The target is a bacterial MerR family transcriptional regulator.

Target sequence: MRGKRFLLARIREEEERQLALGELARLAETTEAMVREYCEMGLLGEEVREIGPDIRFDEGALFLVRRIEQLRIEYGVSASGAGLVLDLAARVEELEQEIRSLREALGR

Starting minibinder sequence: VEEERRRARTRLFAELQRIYEKFRRNAEEGREPSEEEIDLLLRLFAGLMRYLEEEVEELRRELRRRQ

Nothing here is measured in a laboratory: structures and outcomes are all a model's predictions.

Trial 1. What happens when the binder's Leu52, in helix 2, is mutated to Phe? The starting design has no reliable placement on the target, so the leucine's partners are unknown.

Result: The variant ranks worse, and the starting design remains the incumbent, the best design so far. The placement is still uncertain, so contacts cannot explain the drop.

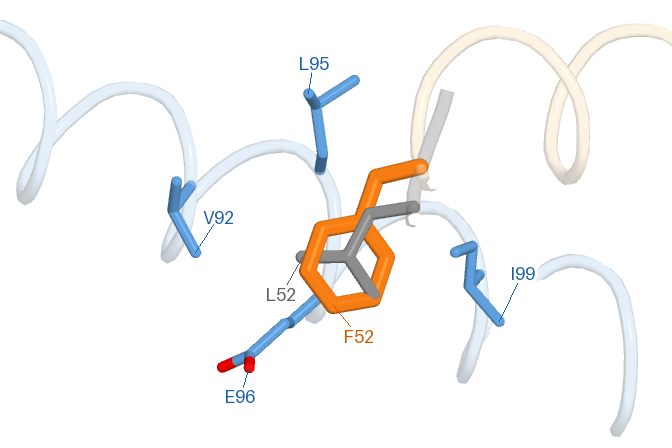
Leu52 to Phe, with the old side chain gray, the new one orange, and target residues Val92, Leu95, Glu96 and Ile99 blue. Here and below, any dashes link polar atoms that lie close in one sampled model; the discussion ignores those that don't recur across predictions.

Trial 2. How does the binder fare with Phe13 to Lys, in helix 1? This phenylalanine likewise has no contacts that can be trusted.

Result: The mutation is predicted to improve binding greatly, and Lys13 is carried forward. It forms a salt bridge with the target's Glu96. A charge pair is more selective about its surroundings than a hydrophobic ring, which may help settle the binder in one position.

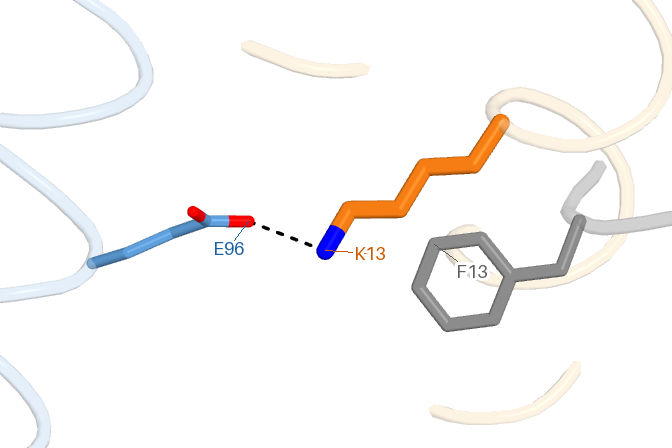
Phe13 to Lys, shown with the target's Glu96.

Trial 3. Val56, in the binder's helix 2, rests against the target's Glu98 and Ile99. What does Val56 to Ile do?

Result: The ranking is about the same, and Val56 stays. Isoleucine additionally reaches the target's Leu95 and Leu102, but the binder's Leu52 loses touch with target Val92. The gain and the loss may cancel.

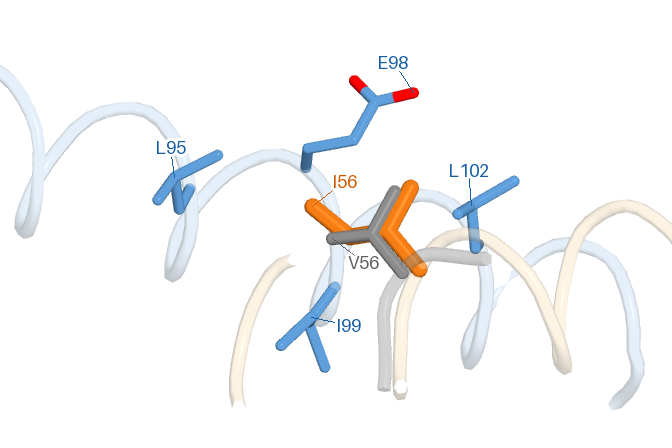
Val56 to Ile, with target residues Leu95, Glu98, Ile99 and Leu102.

Trial 4. Early in helix 1, the binder's Glu2 forms a salt bridge with target Arg108, while its Arg6 lies near the similarly charged target Arg103. What follows from Glu2 to Asp together with Arg6 to Lys?

Result: Predicted binding is essentially unchanged, and neither mutation is kept. Neither shorter side chain holds a consistent contact with the target. Losing an attraction possibly offsets relieving a repulsion, or both may matter little.

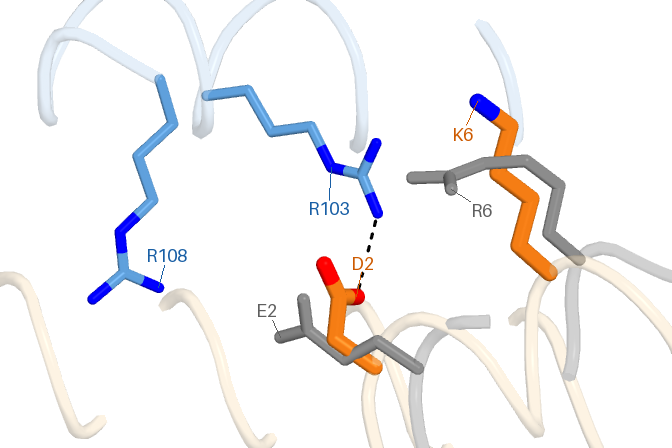
Glu2 to Asp and Arg6 to Lys, with the target's Arg103 and Arg108.

Trial 5. The binder's Tyr20, in helix 1, lies against the target's Val85. What is the effect of Tyr20 to Phe, which removes only a hydroxyl?

Result: This variant is expected to be a stronger binder and becomes the incumbent. Phe20 keeps Val85 and also meets the target's Tyr75, although a salt bridge between binder Glu62 and target Arg108 disappears. A wholly nonpolar ring probably suits this hydrophobic patch better.

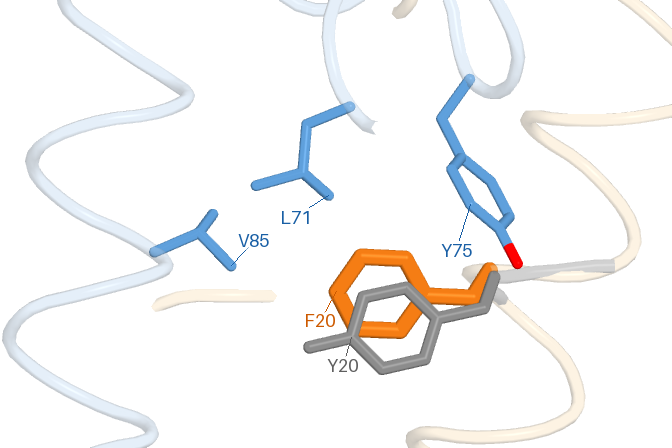
Tyr20 to Phe, with target residues Leu71, Tyr75 and Val85.

Trial 6. The binder's Ala27, in helix 1, touches target Tyr75, and its Met49, in helix 2, touches target Leu88, Arg91 and Leu95. How do Ala27 to Val and Met49 to Ile perform together?

Result: The pair ranks better, and both mutations join the incumbent. Val27 contacts the target's Glu74 as well as Tyr75, Ile49 trades target Leu95 for Val92, and binder Phe45 gains target Val85. The branched side chains may fit more snugly, but the credit cannot be divided between them.

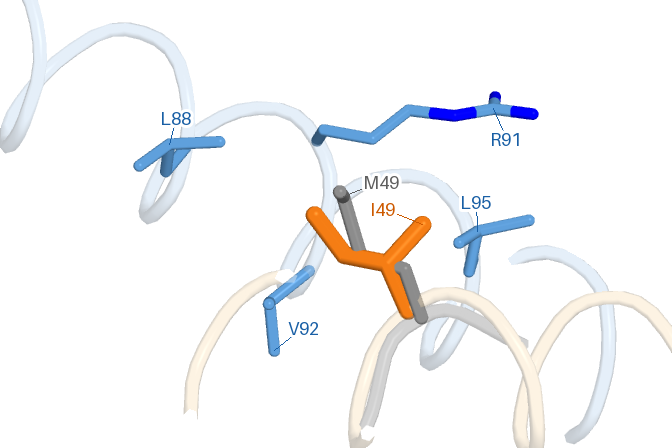
Met49 to Ile, with target residues Leu88, Arg91, Val92 and Leu95.

Trial 7. Pro33, in the loop between the binder's helices, grazes target Gly76, while binder Val56 sits against target Glu98 and Ile99. What comes of combining Pro33 to Gly with Val56 to Ile?

Result: The combination is predicted to impair binding and is dropped. Gly33 has no lasting target contact, and Ile56 again adds target Leu95 and Leu102. Since Ile56 alone is neutral in trial 3, suspicion falls on a loop loosened by glycine, though that comparison involves an earlier incumbent.

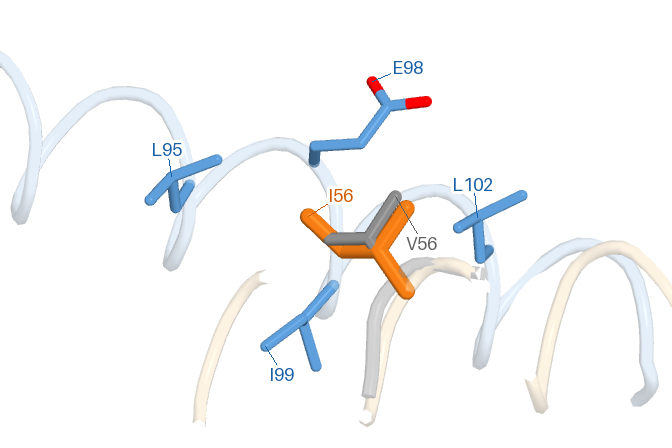
Val56 to Ile, shown with the target's Leu95, Glu98, Ile99 and Leu102.

Trial 8. The binder's Ala46, in helix 2, has no regular partner on the target. What does Ala46 to Tyr bring?

Result: The variant ranks level with the incumbent, so Ala46 remains. The tyrosine reaches target Leu88, and binder Arg24 gains a hydrogen bond to target Tyr75. These additions may be too peripheral to matter.

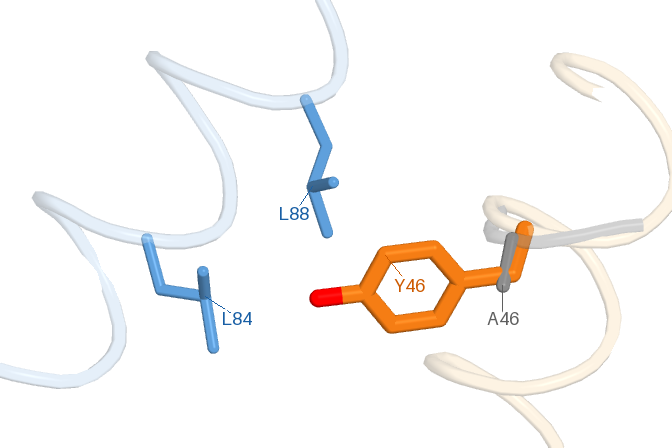
Ala46 to Tyr, with the target's Leu84 and Leu88.

Trial 9. In helix 1, the binder's Arg9 is near the positive charge of target Arg103, and its Phe20 nestles against target Tyr75 and Val85. What happens with Arg9 to Tyr plus Phe20 to Arg?

Result: The design is expected to be a much weaker binder, and both mutations are discarded. Tyr9 forms a hydrogen bond with target Glu96, while Arg20 only brushes Tyr75 and loses Val85. Putting a charge in the hydrophobic patch is a plausible cause, consistent with trial 5, but neither mutation is tested alone.

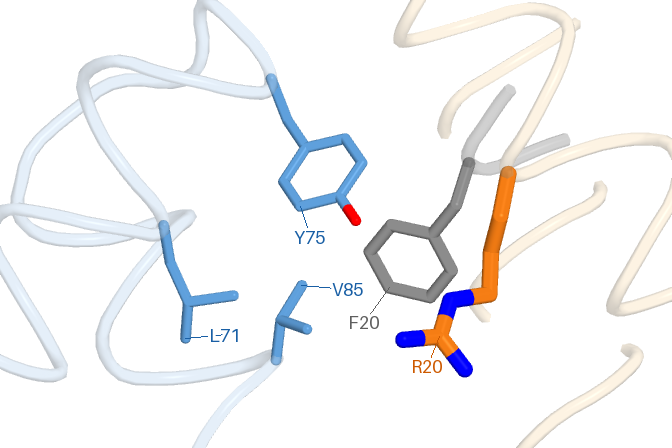
Phe20 to Arg, with target residues Leu71, Tyr75 and Val85.

Trial 10. Ile38, early in the binder's helix 2, does not consistently touch the target. How does Ile38 to Phe compare?

Result: No real change in binding is predicted, and Ile38 is retained. The ring meets the target's Val77, Gly81 and Val85. The contacts do not explain why this extra packing brings no benefit.

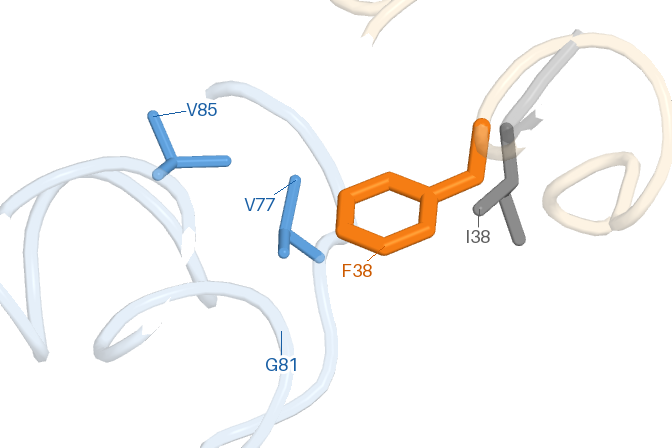
Ile38 to Phe, with target residues Val77, Gly81 and Val85.

Trial 11. The binder's Leu59, in helix 2, sits among target Ile99, Leu102, Arg103 and Leu106. What does Leu59 to Ile, a change of shape at equal size, do?

Result: The two designs rank about equally, and Leu59 stays. Isoleucine keeps only Leu102 and Arg103, while binder Val56 picks up target Leu102. The neighbouring contact may make up for what is lost.

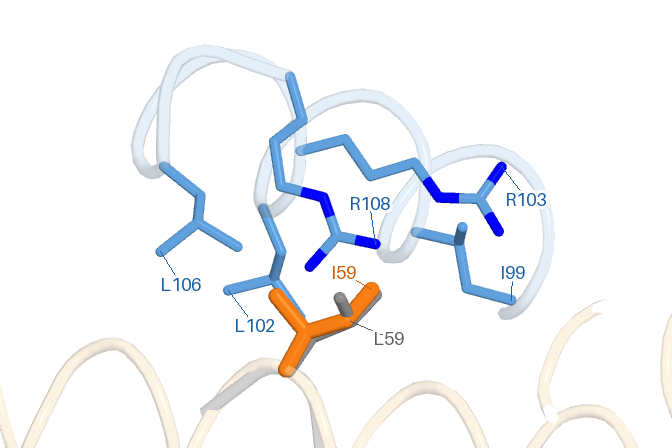
Leu59 to Ile, with the target's Ile99, Leu102, Arg103 and Leu106.

Trial 12. At the end of helix 2, the binder's Arg66 leans on target Leu106 and hydrogen bonds to its backbone, close to the like charge of target Arg108. What is the outcome of Arg66 to Phe?

Result: Expected binding holds steady, and the incumbent stands. Phe66 still touches Leu106 but has neither the hydrogen bond nor the charge repulsion, two changes that could balance.

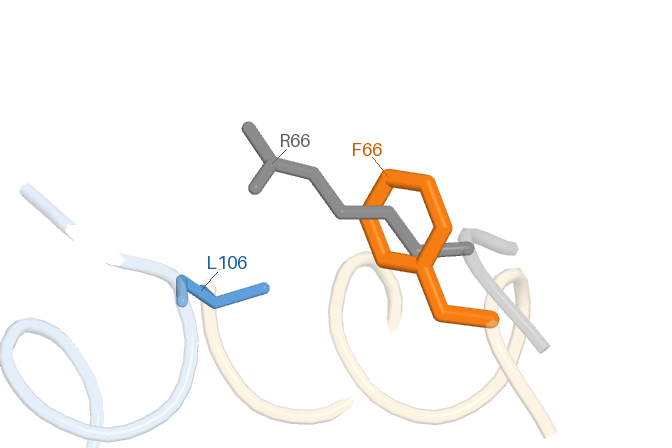
Arg66 to Phe, shown with the target's Leu106.

Trial 13. The binder's Thr10, in helix 1, makes no persistent target contact. How does Thr10 to Leu fare?

Result: It ranks much the same and is not adopted. Leucine finds no partner either, so this position probably lies outside the interface.

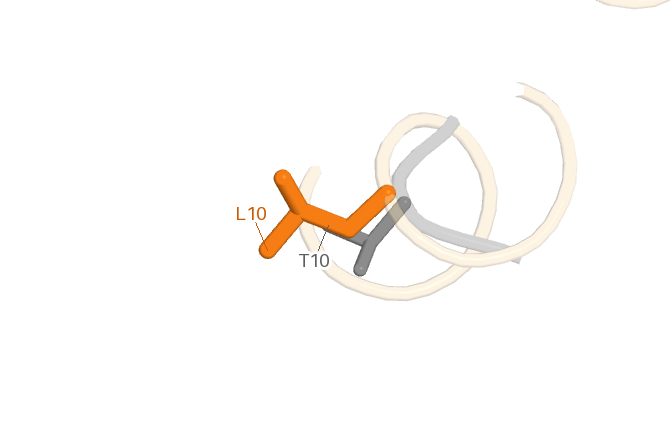
Thr10 to Leu, with no target residue near enough to draw.

Trial 14. In helix 2, the binder's Arg50 has no stable target partner, whereas its Arg66 engages target Leu106 near target Arg108. What do Arg50 to Glu and Arg66 to Gln do together?

Result: The pair is predicted to leave binding about where it is, so both arginines remain. Glu50 does not engage the target, Gln66 touches Leu106 without the hydrogen bond, and binder Glu62 comes against target Arg108. Neither positive charge appears essential.

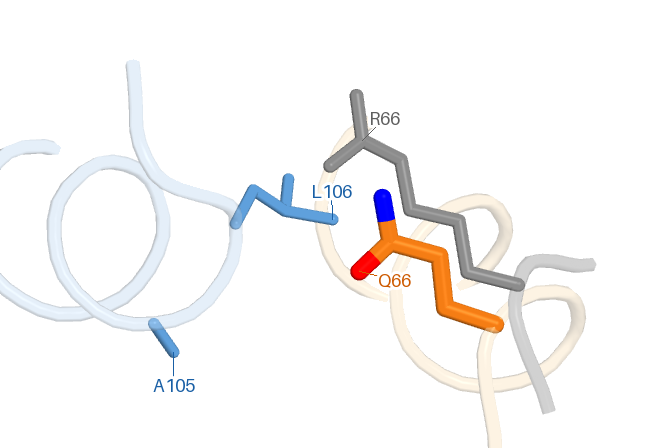
Arg66 to Gln, with the target's Ala105 and Leu106.

Trial 15. The binder's Phe23, in helix 1, contacts target Tyr75 and Val77. What follows from Phe23 to Leu?

Result: The ranking hardly moves, and Phe23 is kept. Leucine retains only Tyr75. Elsewhere, binder Pro33 settles against target Gly76, binder Phe20 loses target Val85, and binder Arg6 is no longer near target Arg103. These mixed shifts may roughly even out.

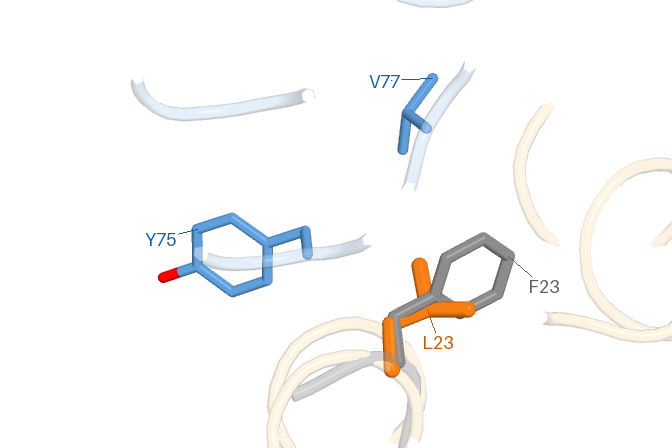
Phe23 to Leu, with the target's Tyr75 and Val77.

Trial 16. Phe45, in the binder's helix 2, covers target Val85, Leu88, Ala89 and Val92. What does adding a hydroxyl through Phe45 to Tyr do?

Result: The variant is expected to bind about as well, and Phe45 stays. Tyrosine gives up Val85 but holds the rest, and binder Arg24 gains a hydrogen bond to target Tyr75. The shared ring probably does most of the work.

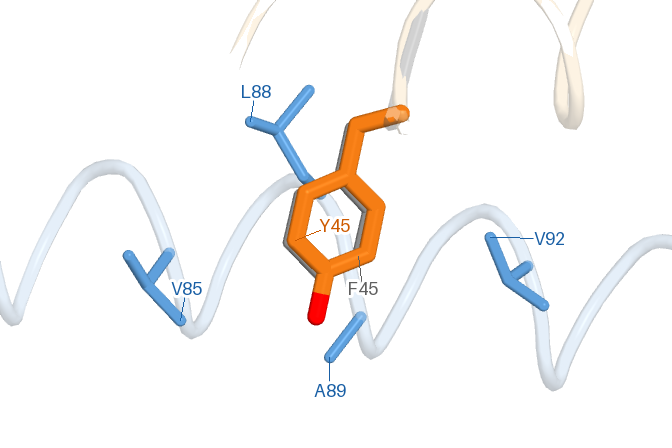
Phe45 to Tyr, with target residues Val85, Leu88, Ala89 and Val92.

Trial 17. The binder's Arg66 still lies against target Leu106, bonded to its backbone and near target Arg108. How does Arg66 to Trp turn out?

Result: Predicted binding is about equal, and the incumbent is unchanged. Tryptophan keeps no dependable target contact, which suggests that this end position contributes little overall.

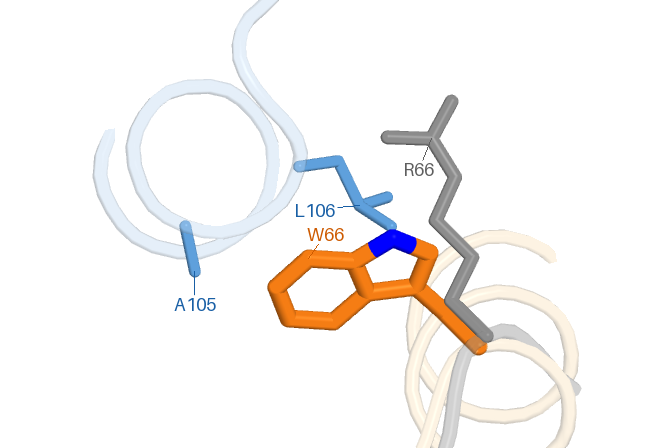
Arg66 to Trp, with the target's Ala105 and Leu106.

Trial 18. The binder's Arg24, in helix 1, lies along target Glu74 and Tyr75, and its Leu59 contacts target Ile99, Leu102, Arg103 and Leu106. What is the effect of Arg24 to Lys with Leu59 to Ile?

Result: The design ranks alongside the incumbent, and neither mutation is taken up. Lys24 keeps the same neighbours and adds a salt bridge with Glu74, while Ile59 touches only Leu102 and Leu106. Because Ile59 alone is also neutral, the new bridge seems to add little, perhaps because water competes for the charges.

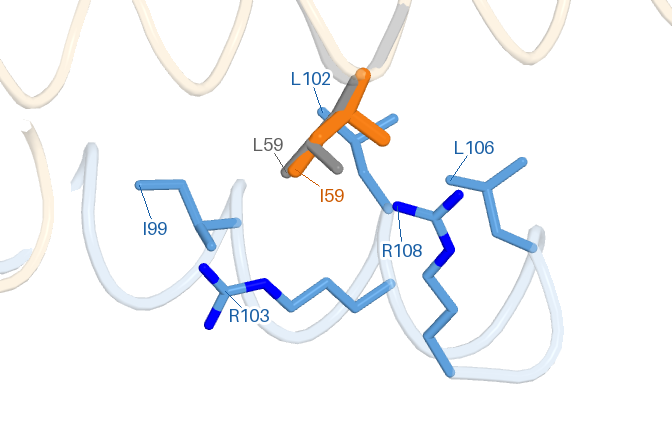
Leu59 to Ile, shown with target residues Ile99, Leu102, Arg103 and Leu106.

The best design overall is the incumbent from trial 6, carrying Phe13 to Lys, Tyr20 to Phe, Ala27 to Val and Met49 to Ile. It ranks far better than the start, and its interface is predicted with confidence.

Final sequence: VEEERRRARTRLKAELQRIFEKFRRNVEEGREPSEEEIDLLLRLFAGLIRYLEEEVEELRRELRRRQ

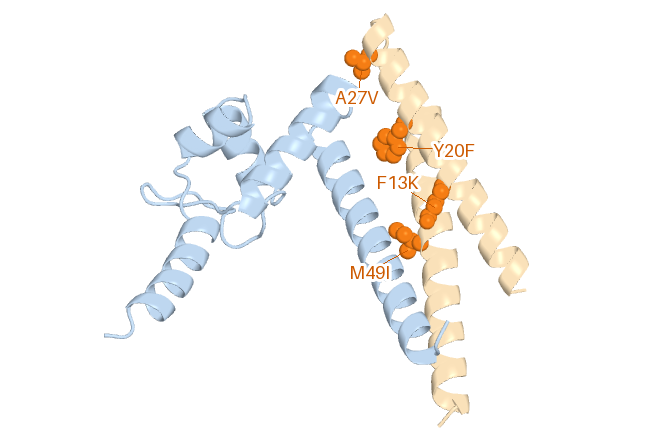
The whole final complex, with the target pale blue, the binder pale orange, and side chains that differ from the start as orange spheres.

The predictions favor a binder that lays a hydrophobic stripe along the target's helical surface from Leu84 to Leu106. Binder helix 2 supplies it through Leu42, Phe45, Leu48, Ile49, Leu52, Val56, Leu59 and Leu63, with an aromatic ring at position 45 and aliphatic side chains elsewhere. Complementary charges accompany the stripe. The best supported is binder Lys13 opposite target Glu96, while the binder's Glu53, Glu55 and Arg60, which no trial alters, pair with target Arg91, Arg103 and Glu98 respectively.

Binder helix 1 covers the patch around target Tyr75 and Val85. Here the predictions favor a nonpolar ring at position 20 and accept Phe or Leu at 23, and they favor Val27 in combination with Ile49.

They argue against Phe at binder position 13, against Arg20 paired with Tyr9, and against Gly33 paired with Ile56. Phe52 also ranks worse, though it is tried only in the uncertainly placed starting design. Larger side chains at binder positions 10, 38 and 46 and substitutions at 66 bring no predicted gain, so an added contact alone is not a reason to expect a stronger binder.